# Mutational analysis of a nanobody against an acyl carrier protein

The target was an acyl carrier protein from the PVC group of bacteria.

Target sequence: MTEEKLESRLKKMVVRRLFMKIDPDSIDAGKSLVDDYGVDSVSLLELVVGLEEEFGIKVEDQEFDVNNFRTIEALAEFVRSKQQPS

Starting nanobody (VHH), numbered sequentially rather than by an antibody scheme: QVKLQESGGGLVQPGGSLRLSCASSVPISSLLRMGWYRQAPGKQRELVAGIFINGRIRYADSVKGRFTISRDDAKNTVFLQMNSLTTEDTAVYYCNAMNIIDDRLYRYWGQGTQVTVSS

The two are predicted to dock like this:
């Protein structure tokens, strides 16, 4: 999956799962979901679950760092790292 | 440390029902999410159902309409009602809790309860 397609898919997932009232394409992939878009701790957990359900990856406890889940760019990097063949 | 204890698993015929329970050693109102996962032999653990502290519920597509997750805060217990079971539901079912404390994810797992659907 291309970088642009992955980020677009992640923006759509974020808007859908969090019931955000914005166009997914308007999300700046580099801006903080927490600080700039008001995403709270329950919403961050929604995204962890969303990654596991929609991308078929497993988020291990030691792999979670809020900084890695703060932006669409960080989410995309995390998904790519988990989907690569070992 | 949060401890989770599942119960209610067992052997059931196709089309039957089971109700799983997960008792928590802490108030479940202190946990951001609780849920059920399952793992069949040779497969990856998969989400079955989740319930968030704000009341939002998610189900895997394969169980929608057949399974119901619920919680009882007074009993510190989460339930999974499983109806219309098929052999494809055979798995070890794990209770899960999630929290974020000081920007770190915490996940807690029970030991699992076996559900076997067989004629």
């Amino acid at each position: 999956m291309t970088e642009e397609k992955l980020e677009s898919r992640l923006k759509k997932m974020v808007v859908r799962r969090l019931f955000m009232k914005i166009d997914p394409d308007s999300i700046d992939a580099g801006k903080s979901l927490v600080d700039d878009y008001g995403v709270d701790s329950v919403s961050l957990l929604e995204l962890v679950v969303g990654l596991e359900e929609e991308f078929g990856i497993k988020v291990e406890d030691q792999e979670f760092d809020v900084n890695n889940f703060r932006t669409i760019e960080a989410l995309a990097e995390f998904v790519r790292s988990k989907q690569q063949p070992s | 440390q949060v401890k989770l204890q599942e119960s209610g698993g067992g052997l059931v015929q196709p089309g039957g029902s089971l109700r799983l329970s997960c008792a928590s050693s802490v108030p479940i109102s202190s946990l951001l999410r609780m849920g059920w996962y399952r793992q069949a032999p040779g497969k990856q653990r998969e989400l079955v159902a989740g319930i968030f502290i704000n009341g939002r519920i998610r189900y895997a597509d394969s169980v929608k309409g057949r399974f119901t997750i619920s919680r009882d805060d007074a009993k510190n217990t989460v339930f999974l009602q499983m109806n219309s079971l098929t052999t494809e539901d055979t798995a070890v079912y794990y209770c899960n809790a999630m929290n974020i404390i000081d920007d770190r994810l915490y996940r807690y797992w029970g030991q699992g309860t076996q559900v076997t659907v067989s004629s």

All structures and binding outcomes described here came from computation, and none was measured experimentally.

## CDR3 and its neighbouring loops

The first variant carried the binder mutations I101->V and D103->G, and predicted binding was essentially unchanged. Position 101 of CDR3 made no steady target contact with either side chain. D103 had rested against target V66, whereas glycine only grazed target F64, D65 and V66, and binder I100 lost its contact with target S41. The aspartate side chain therefore seemed to contribute little. The starting design remained the baseline, the best design so far and the parent of the next variant.

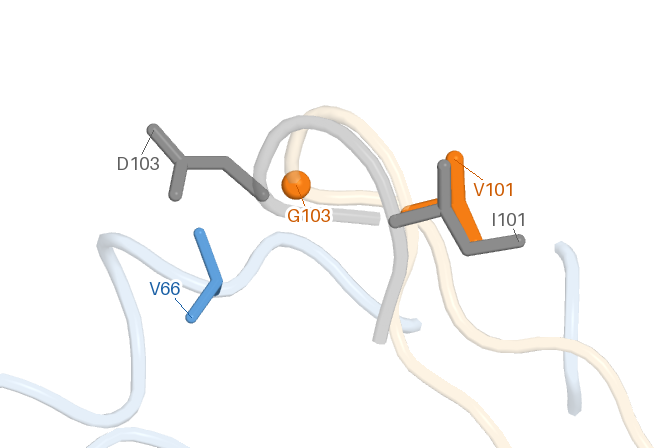
D103->G and I101->V near target V66, with old side chains in gray, new ones in orange and target residues in blue. In every panel, a dashed line is a polar contact in that particular model; the text goes by what most predictions agree on, which may be fewer bonds.

Combining R33->D in CDR1 with R56->Y in CDR2 was predicted to diminish binding. R33 had lain against target V49, while R56 had touched target F19 and formed a salt bridge with E46. The variant could not be placed reliably on the target. Removing two positive charges and adding a negative one may have been unsuitable beside target E46, E52 and E53, but the effects of the mutations could not be separated.

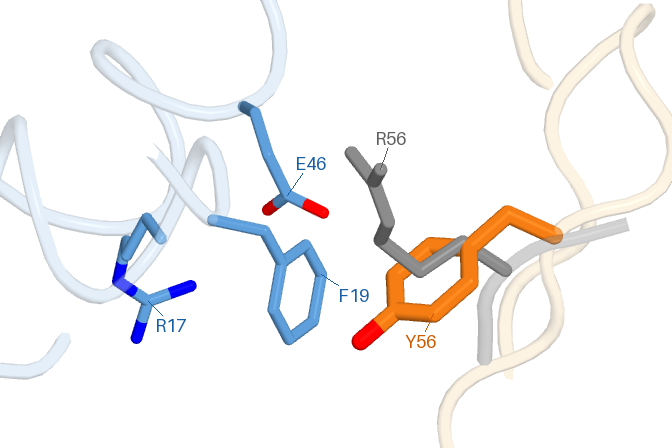
R56->Y with target R17, F19 and E46.

The calculation also disfavored N54->H together with N99->L. In the baseline, N54 of CDR2 only brushed target V42, and N99 of CDR3 had no stable partner on the target. The variant's binding mode was uncertain, and these sparse contacts did not explain the decline.

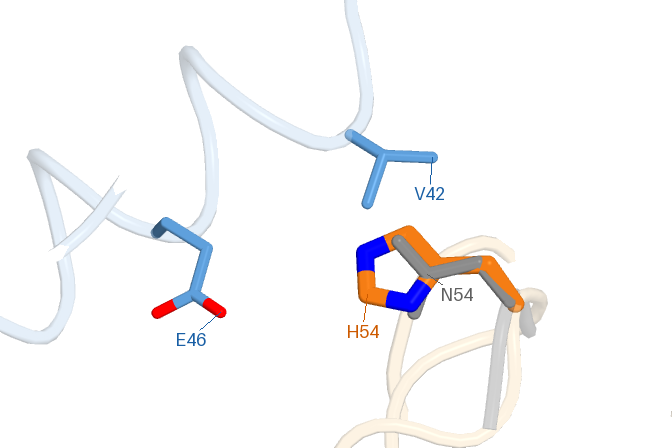
N54->H, overlaid on the baseline pose, with target V42 and E46.

With R56->F and R107->N, computed binding went down sharply. Both arginines had formed salt bridges, R56 with target E46 and R107, in CDR3, with target E52 and D61. R107 had also donated a hydrogen bond to the backbone of target V59. No dependable pose emerged for the variant. Neutral side chains could not reproduce those charge pairs, a plausible cost, although this variant did not show which position mattered.

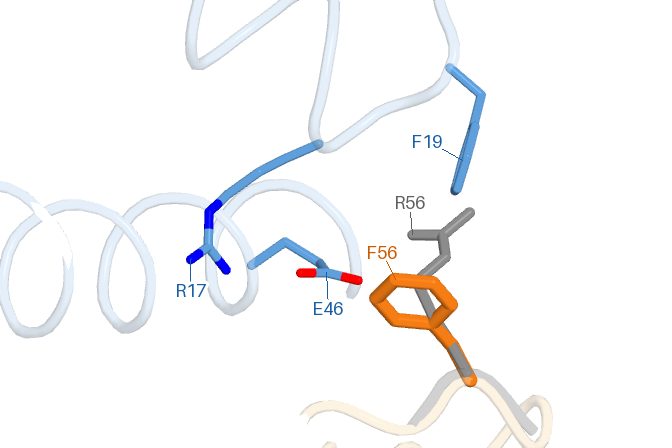
R56->F, superimposed on the baseline pose, with target R17, F19 and E46.

Pairing L31->F with D103->G left predicted binding about the same. Neither leucine nor phenylalanine at CDR1 position 31 engaged the target consistently. Glycine again exchanged the packing of D103 against target V66 for glancing contacts with F64, D65 and V66, and binder I100 again lost target S41. Both losses appeared tolerable, but the mutations brought no gain and were not retained.

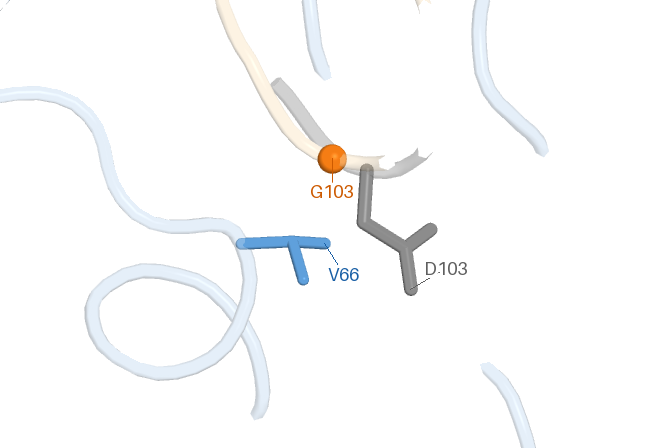
D103->G beside target V66.

The single mutant N99->Y was predicted to bind more weakly. N99 had no steady target contact to lose, and the tyrosine variant had no well-defined pose, so the contacts offered no explanation. Since the earlier variant with leucine here had also declined, the asparagine may have helped to maintain the shape of CDR3.

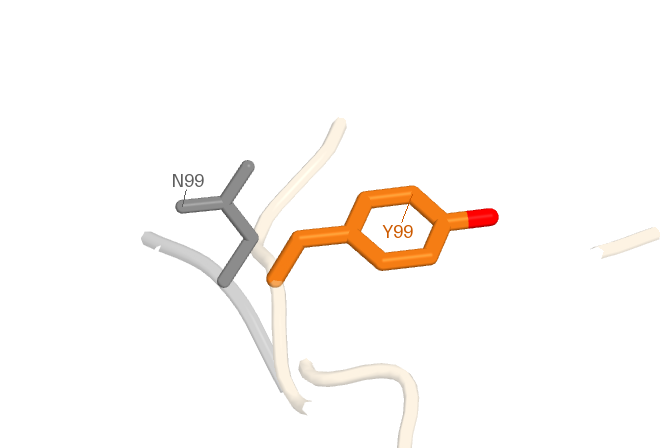
N99->Y, with no target residue near enough to be drawn.

## CDR2 and the target's R17 and E46

Predicted binding was reduced by the CDR2 pair I53->L and R58->I. I53 had made only marginal contact with target V42. R58 had been more involved, forming a salt bridge with target E46 and a hydrogen bond to the backbone of target R17, despite lying near that residue's positive charge. An isoleucine side chain could supply neither interaction, and the variant's placement was unresolved.

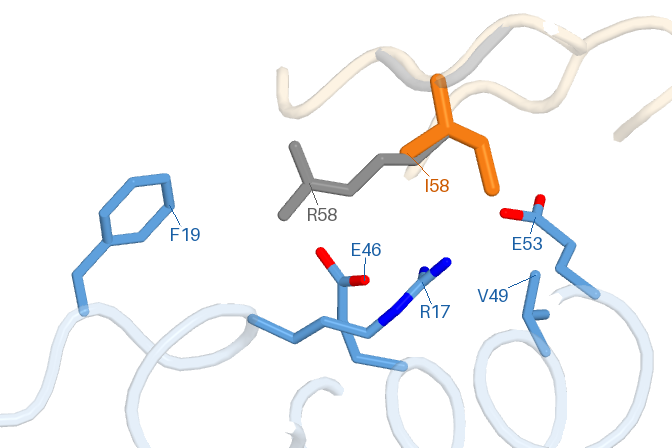
R58->I, overlaid on the baseline pose, with target R17, F19, E46, V49 and E53.

On its own, R58->M was likewise disfavored by the calculation, and no reliable complex was obtained. Methionine preserved much of arginine's length and flexibility, but lacked the charged group that had engaged target E46 and the R17 backbone. Those polar interactions apparently outweighed any repulsion between the two arginines.

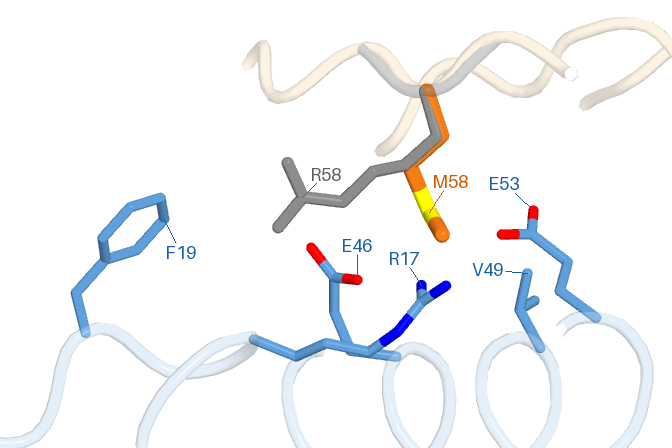
R58->M, placed on the baseline pose, with target R17, F19, E46, V49 and E53.

## Along the target helix from S41 to E53

The CDR1 mutation L32->Y made little difference to computed binding. Leucine had covered target S41, V42 and L45, of which tyrosine kept V42 and L45. Elsewhere, binder R56 gained a hydrogen bond to target S43, while binder R58 and I100 gained packing against target E46 and V66, respectively. The added contacts brought no net advantage, and leucine was kept.

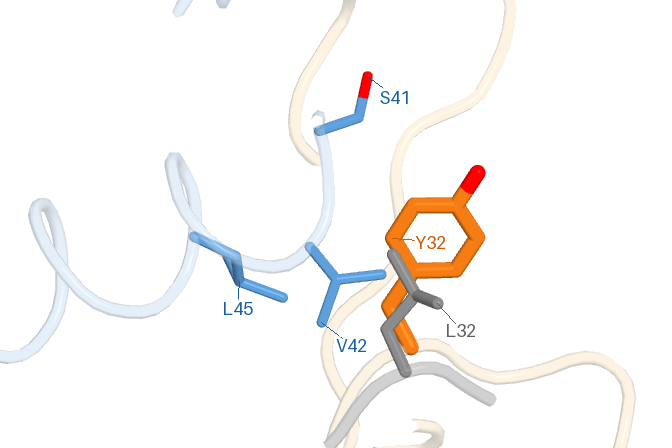
L32->Y with target S41, V42 and L45.

R107->H was predicted to diminish binding severely. The arginine had linked target E52, D61 and the V59 backbone, and with histidine the nanobody had no clear docking position. Histidine is shorter and mostly uncharged at neutral pH, so it probably could neither span these groups nor complement the two carboxylates. As a lone mutation, it tied the loss directly to position 107.

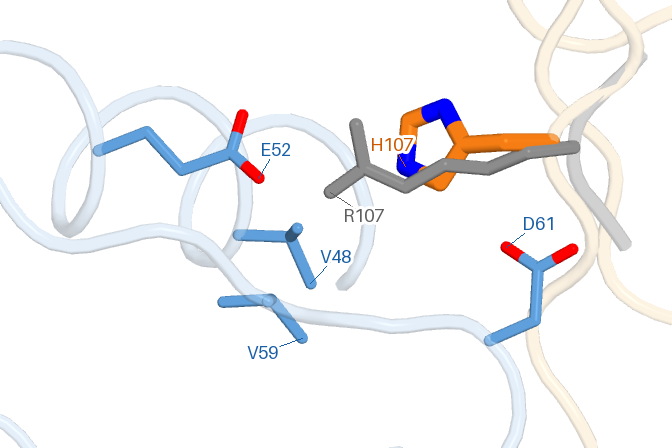
R107->H, overlaid on the baseline pose, with target V48, E52, V59 and D61.

The variant carrying F52->Y in CDR2 was predicted to bind more tightly. Tyrosine retained the ring's packing against target V42, L45 and E46 and added a hydrogen bond to E46. Binder R58 also settled against target F19 and E46. The hydroxyl plausibly suited this boundary between hydrophobic and acidic surface, adding a polar interaction without sacrificing packing. This variant became the baseline.

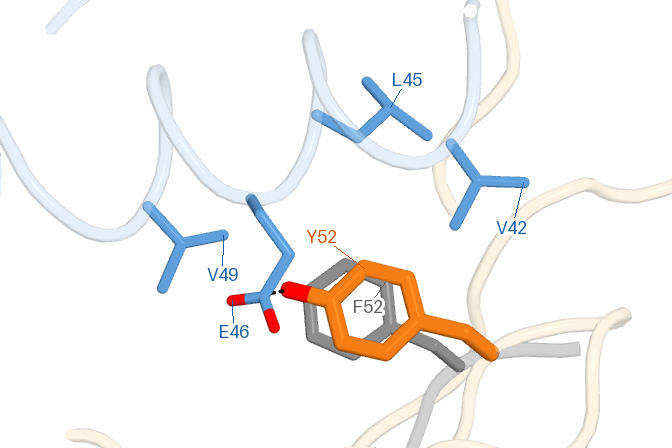
F52->Y with target V42, L45, E46 and V49.

When L31->F was tested alone on the new baseline, predicted binding held roughly level. As before, neither side chain made a lasting contact with the target, suggesting that the larger hydrophobic group had nothing there to cover. The mutation was not carried forward.

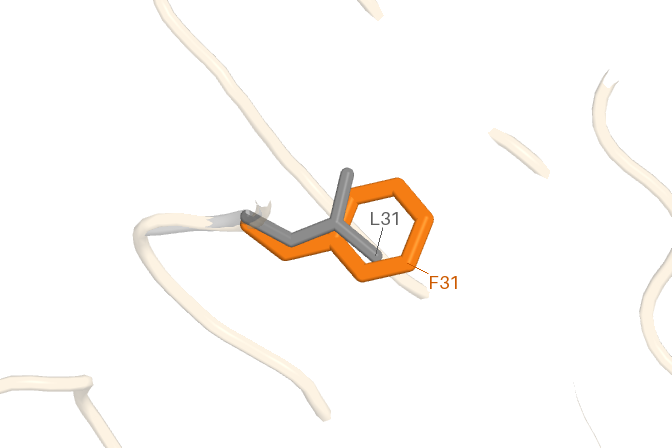
L31->F, with no target residue within drawing distance.

## CDR3 around the target's F64, and the flanking loops

Computed binding went up with R56->L and L105->F. At position 56, leucine kept the contact with target F19 but gave up the salt bridge to E46. In CDR3, L105 had touched only target F64, whereas phenylalanine reached L44, L45, V48, F64, D65, V66 and F69. Binder N54 also gained packing against target V42. Better filling of this largely hydrophobic pocket was the likeliest explanation, although neither mutation was tested alone. Both entered the baseline, so the R56 salt bridge was evidently dispensable in this setting.

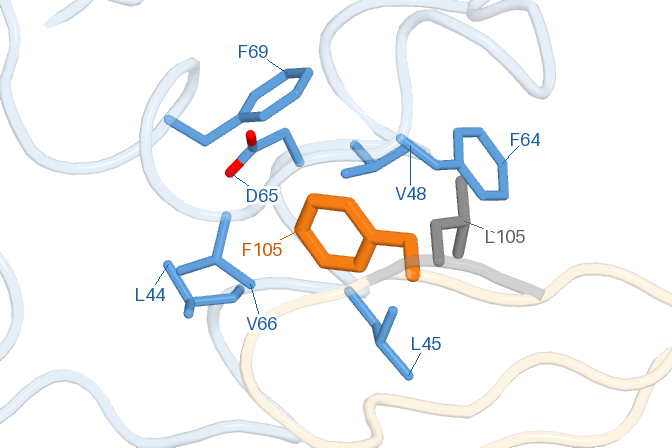
L105->F among target L44, L45, V48, F64, D65, V66 and F69.

The CDR3 pair I100->Y and D102->G was predicted to boost binding. Isoleucine had contacted target S41, L44, L45 and V66, while tyrosine kept only S41 and V66. Position 102 had no steady contact before or after. Nearby, binder R104 gained a hydrogen bond to the target D61 backbone, binder M98 exchanged target V48 and V49 for F64, binder R33 reached target L45, and binder N54 lost target V42.

The mutated residues' own contacts did not account for the gain. Glycine may have let the loop settle differently, or removing an aspartate may have eased repulsion from the acidic target, but neither mutation could be credited separately. Both were adopted into the baseline.

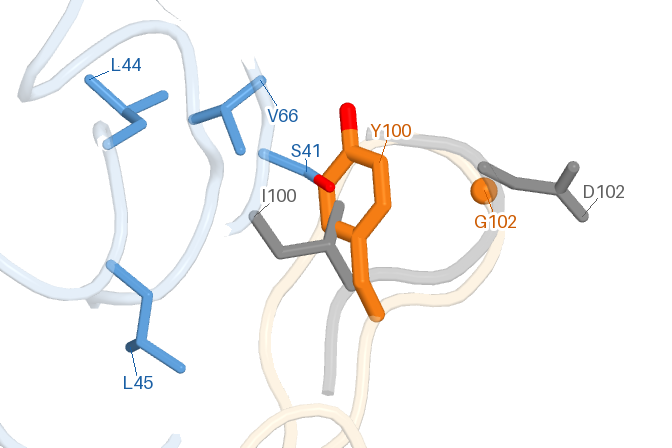
I100->Y and D102->G with target S41, L44, L45 and V66.

A variant with F105->L and R107->K was predicted to bind far more weakly. In the baseline, F105 occupied the hydrophobic pocket and shared a backbone hydrogen bond with target F64, while R107 paired with target E52 and leaned on F64. The variant yielded no trustworthy pose. Although both mutations preserved chemical class, leucine offered less bulk and lysine lacked arginine's broad, flat hydrogen-bonding group. Either difference could have contributed.

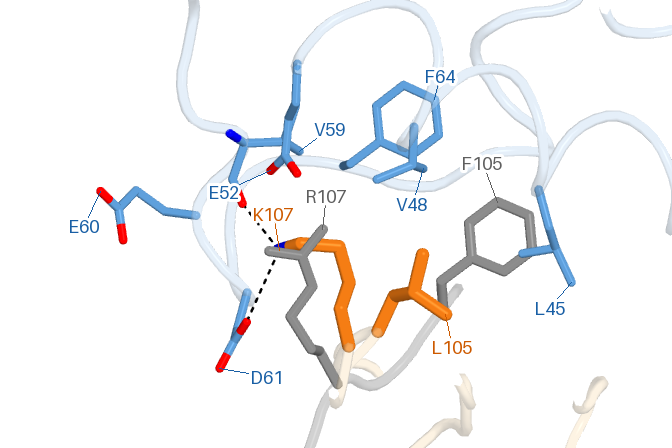
F105->L and R107->K with target L45, V48, E52, V59, E60, D61 and F64.

The calculation strongly disfavored R33->E with L56->S. R33 had lain across target L45 and V49, and L56 against target E46, but the new side chains could not be located with confidence. Glutamate may have been repelled by the acidic helix, and serine offered less packing surface than leucine. As with R33->D earlier, a simultaneous mutation at position 56 obscured the cause.

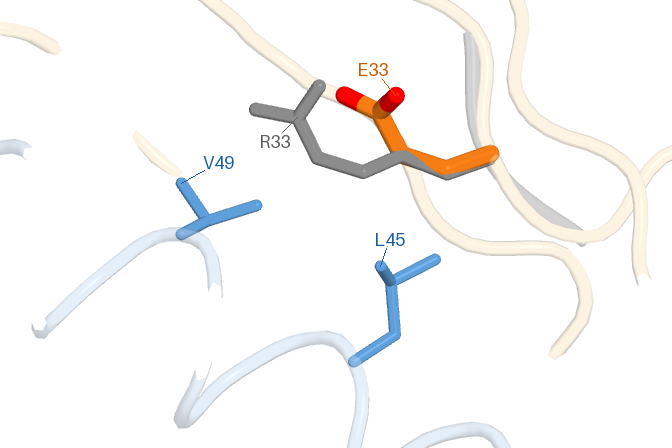
R33->E, superimposed on the baseline pose, with target L45 and V49.

Predicted binding was greatly reduced by F105->G alone. Glycine kept the backbone hydrogen bond with target F64 but lost the packing against L44, L45, V48, F64 and V66. Binder L32, R33 and R58 also lost contacts, and gains in CDR2, including a hydrogen bond from N54 to target D40, did not compensate. The result supported the inference that the ring at position 105 anchored the interface in a way that backbone pairing could not.

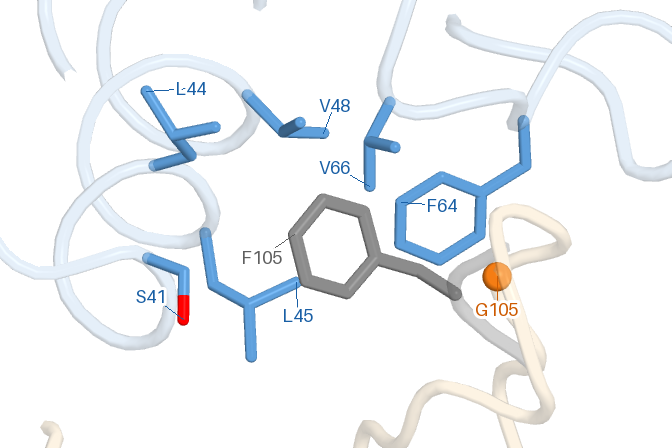
F105->G with target S41, L44, L45, V48, F64 and V66.

With F105->W, computed binding stayed about where it was. Tryptophan preserved the pocket contacts and backbone pairing, extended to target D65 and F69, and formed a hydrogen bond to the target S41 backbone. Binder R107 also regained its bond to the target V59 backbone. The pocket thus seemed to accommodate a larger ring without rewarding it, and phenylalanine stayed in the baseline.

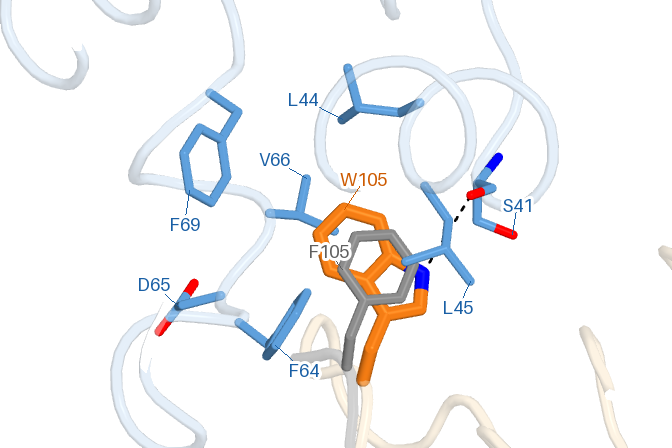
F105->W with target S41, L44, L45, F64, D65, V66 and F69.

Together, R58->N and F105->Y were predicted to diminish binding substantially. Asparagine still bonded to the target R17 backbone, but its link to E46 became a hydrogen bond in place of a salt bridge. Tyrosine retained target L45, F64 and V66 while losing L44 and V48, and binder L32 and Y100 both lost target S41. A hydroxyl may have been poorly suited to the nonpolar pocket. However, removing the charge at position 58 had already proved costly, so the decline could not be assigned to tyrosine alone. Neither mutation was kept.

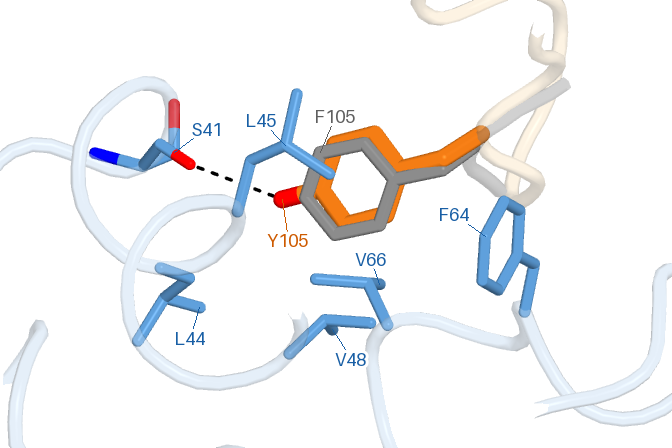
F105->Y with target S41, L44, L45, V48, F64 and V66.

## The interface as a whole

The best design overall carried F52->Y, R56->L, I100->Y, D102->G and L105->F. It was predicted to bind far more tightly than the starting nanobody, and its interface was modelled with confidence.

Final sequence: QVKLQESGGGLVQPGGSLRLSCASSVPISSLLRMGWYRQAPGKQRELVAGIYINGLIRYADSVKGRFTISRDDAKNTVFLQMNSLTTEDTAVYYCNAMNYIGDRFYRYWGQGTQVTVSS

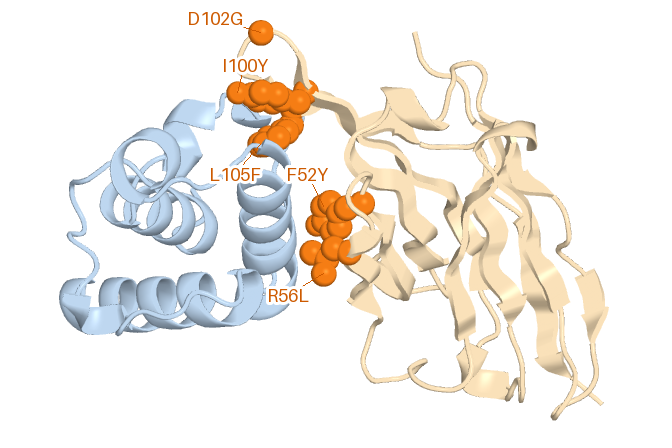
The final complex, with the target in pale blue, the binder in pale orange and side chains that differ from the start as orange spheres.

The predictions favored a binder that combined hydrophobic packing with well-placed positive charges. At binder position 105, phenylalanine or tryptophan suited the pocket formed by target L44, L45, V48, F64 and V66. At position 52, tyrosine was preferred to phenylalanine, probably because it could bond to target E46 while covering V42 and L45. Arginine was favored at position 58, facing target E46 and the R17 backbone, and at position 107, facing target E52. Binder L32, R33, M98 and Y100 supplied the surrounding packing, with framework L47 against target E53. L56, Y100 and G102 were supported only as members of paired mutations, while positions 31, 101 and 103 tolerated the replacements tried.

The calculation argued against removing the ring at binder position 105, replacing R58 or R107, or putting a bulky residue in place of N99. With less certainty, because each came with a second mutation, it also disfavored acidic residues at position 33 and leucine or tyrosine at position 105. Additional contacts did not in themselves improve predicted binding, which appeared to depend more on filling the nonpolar pocket while keeping arginines opposite target E46 and E52.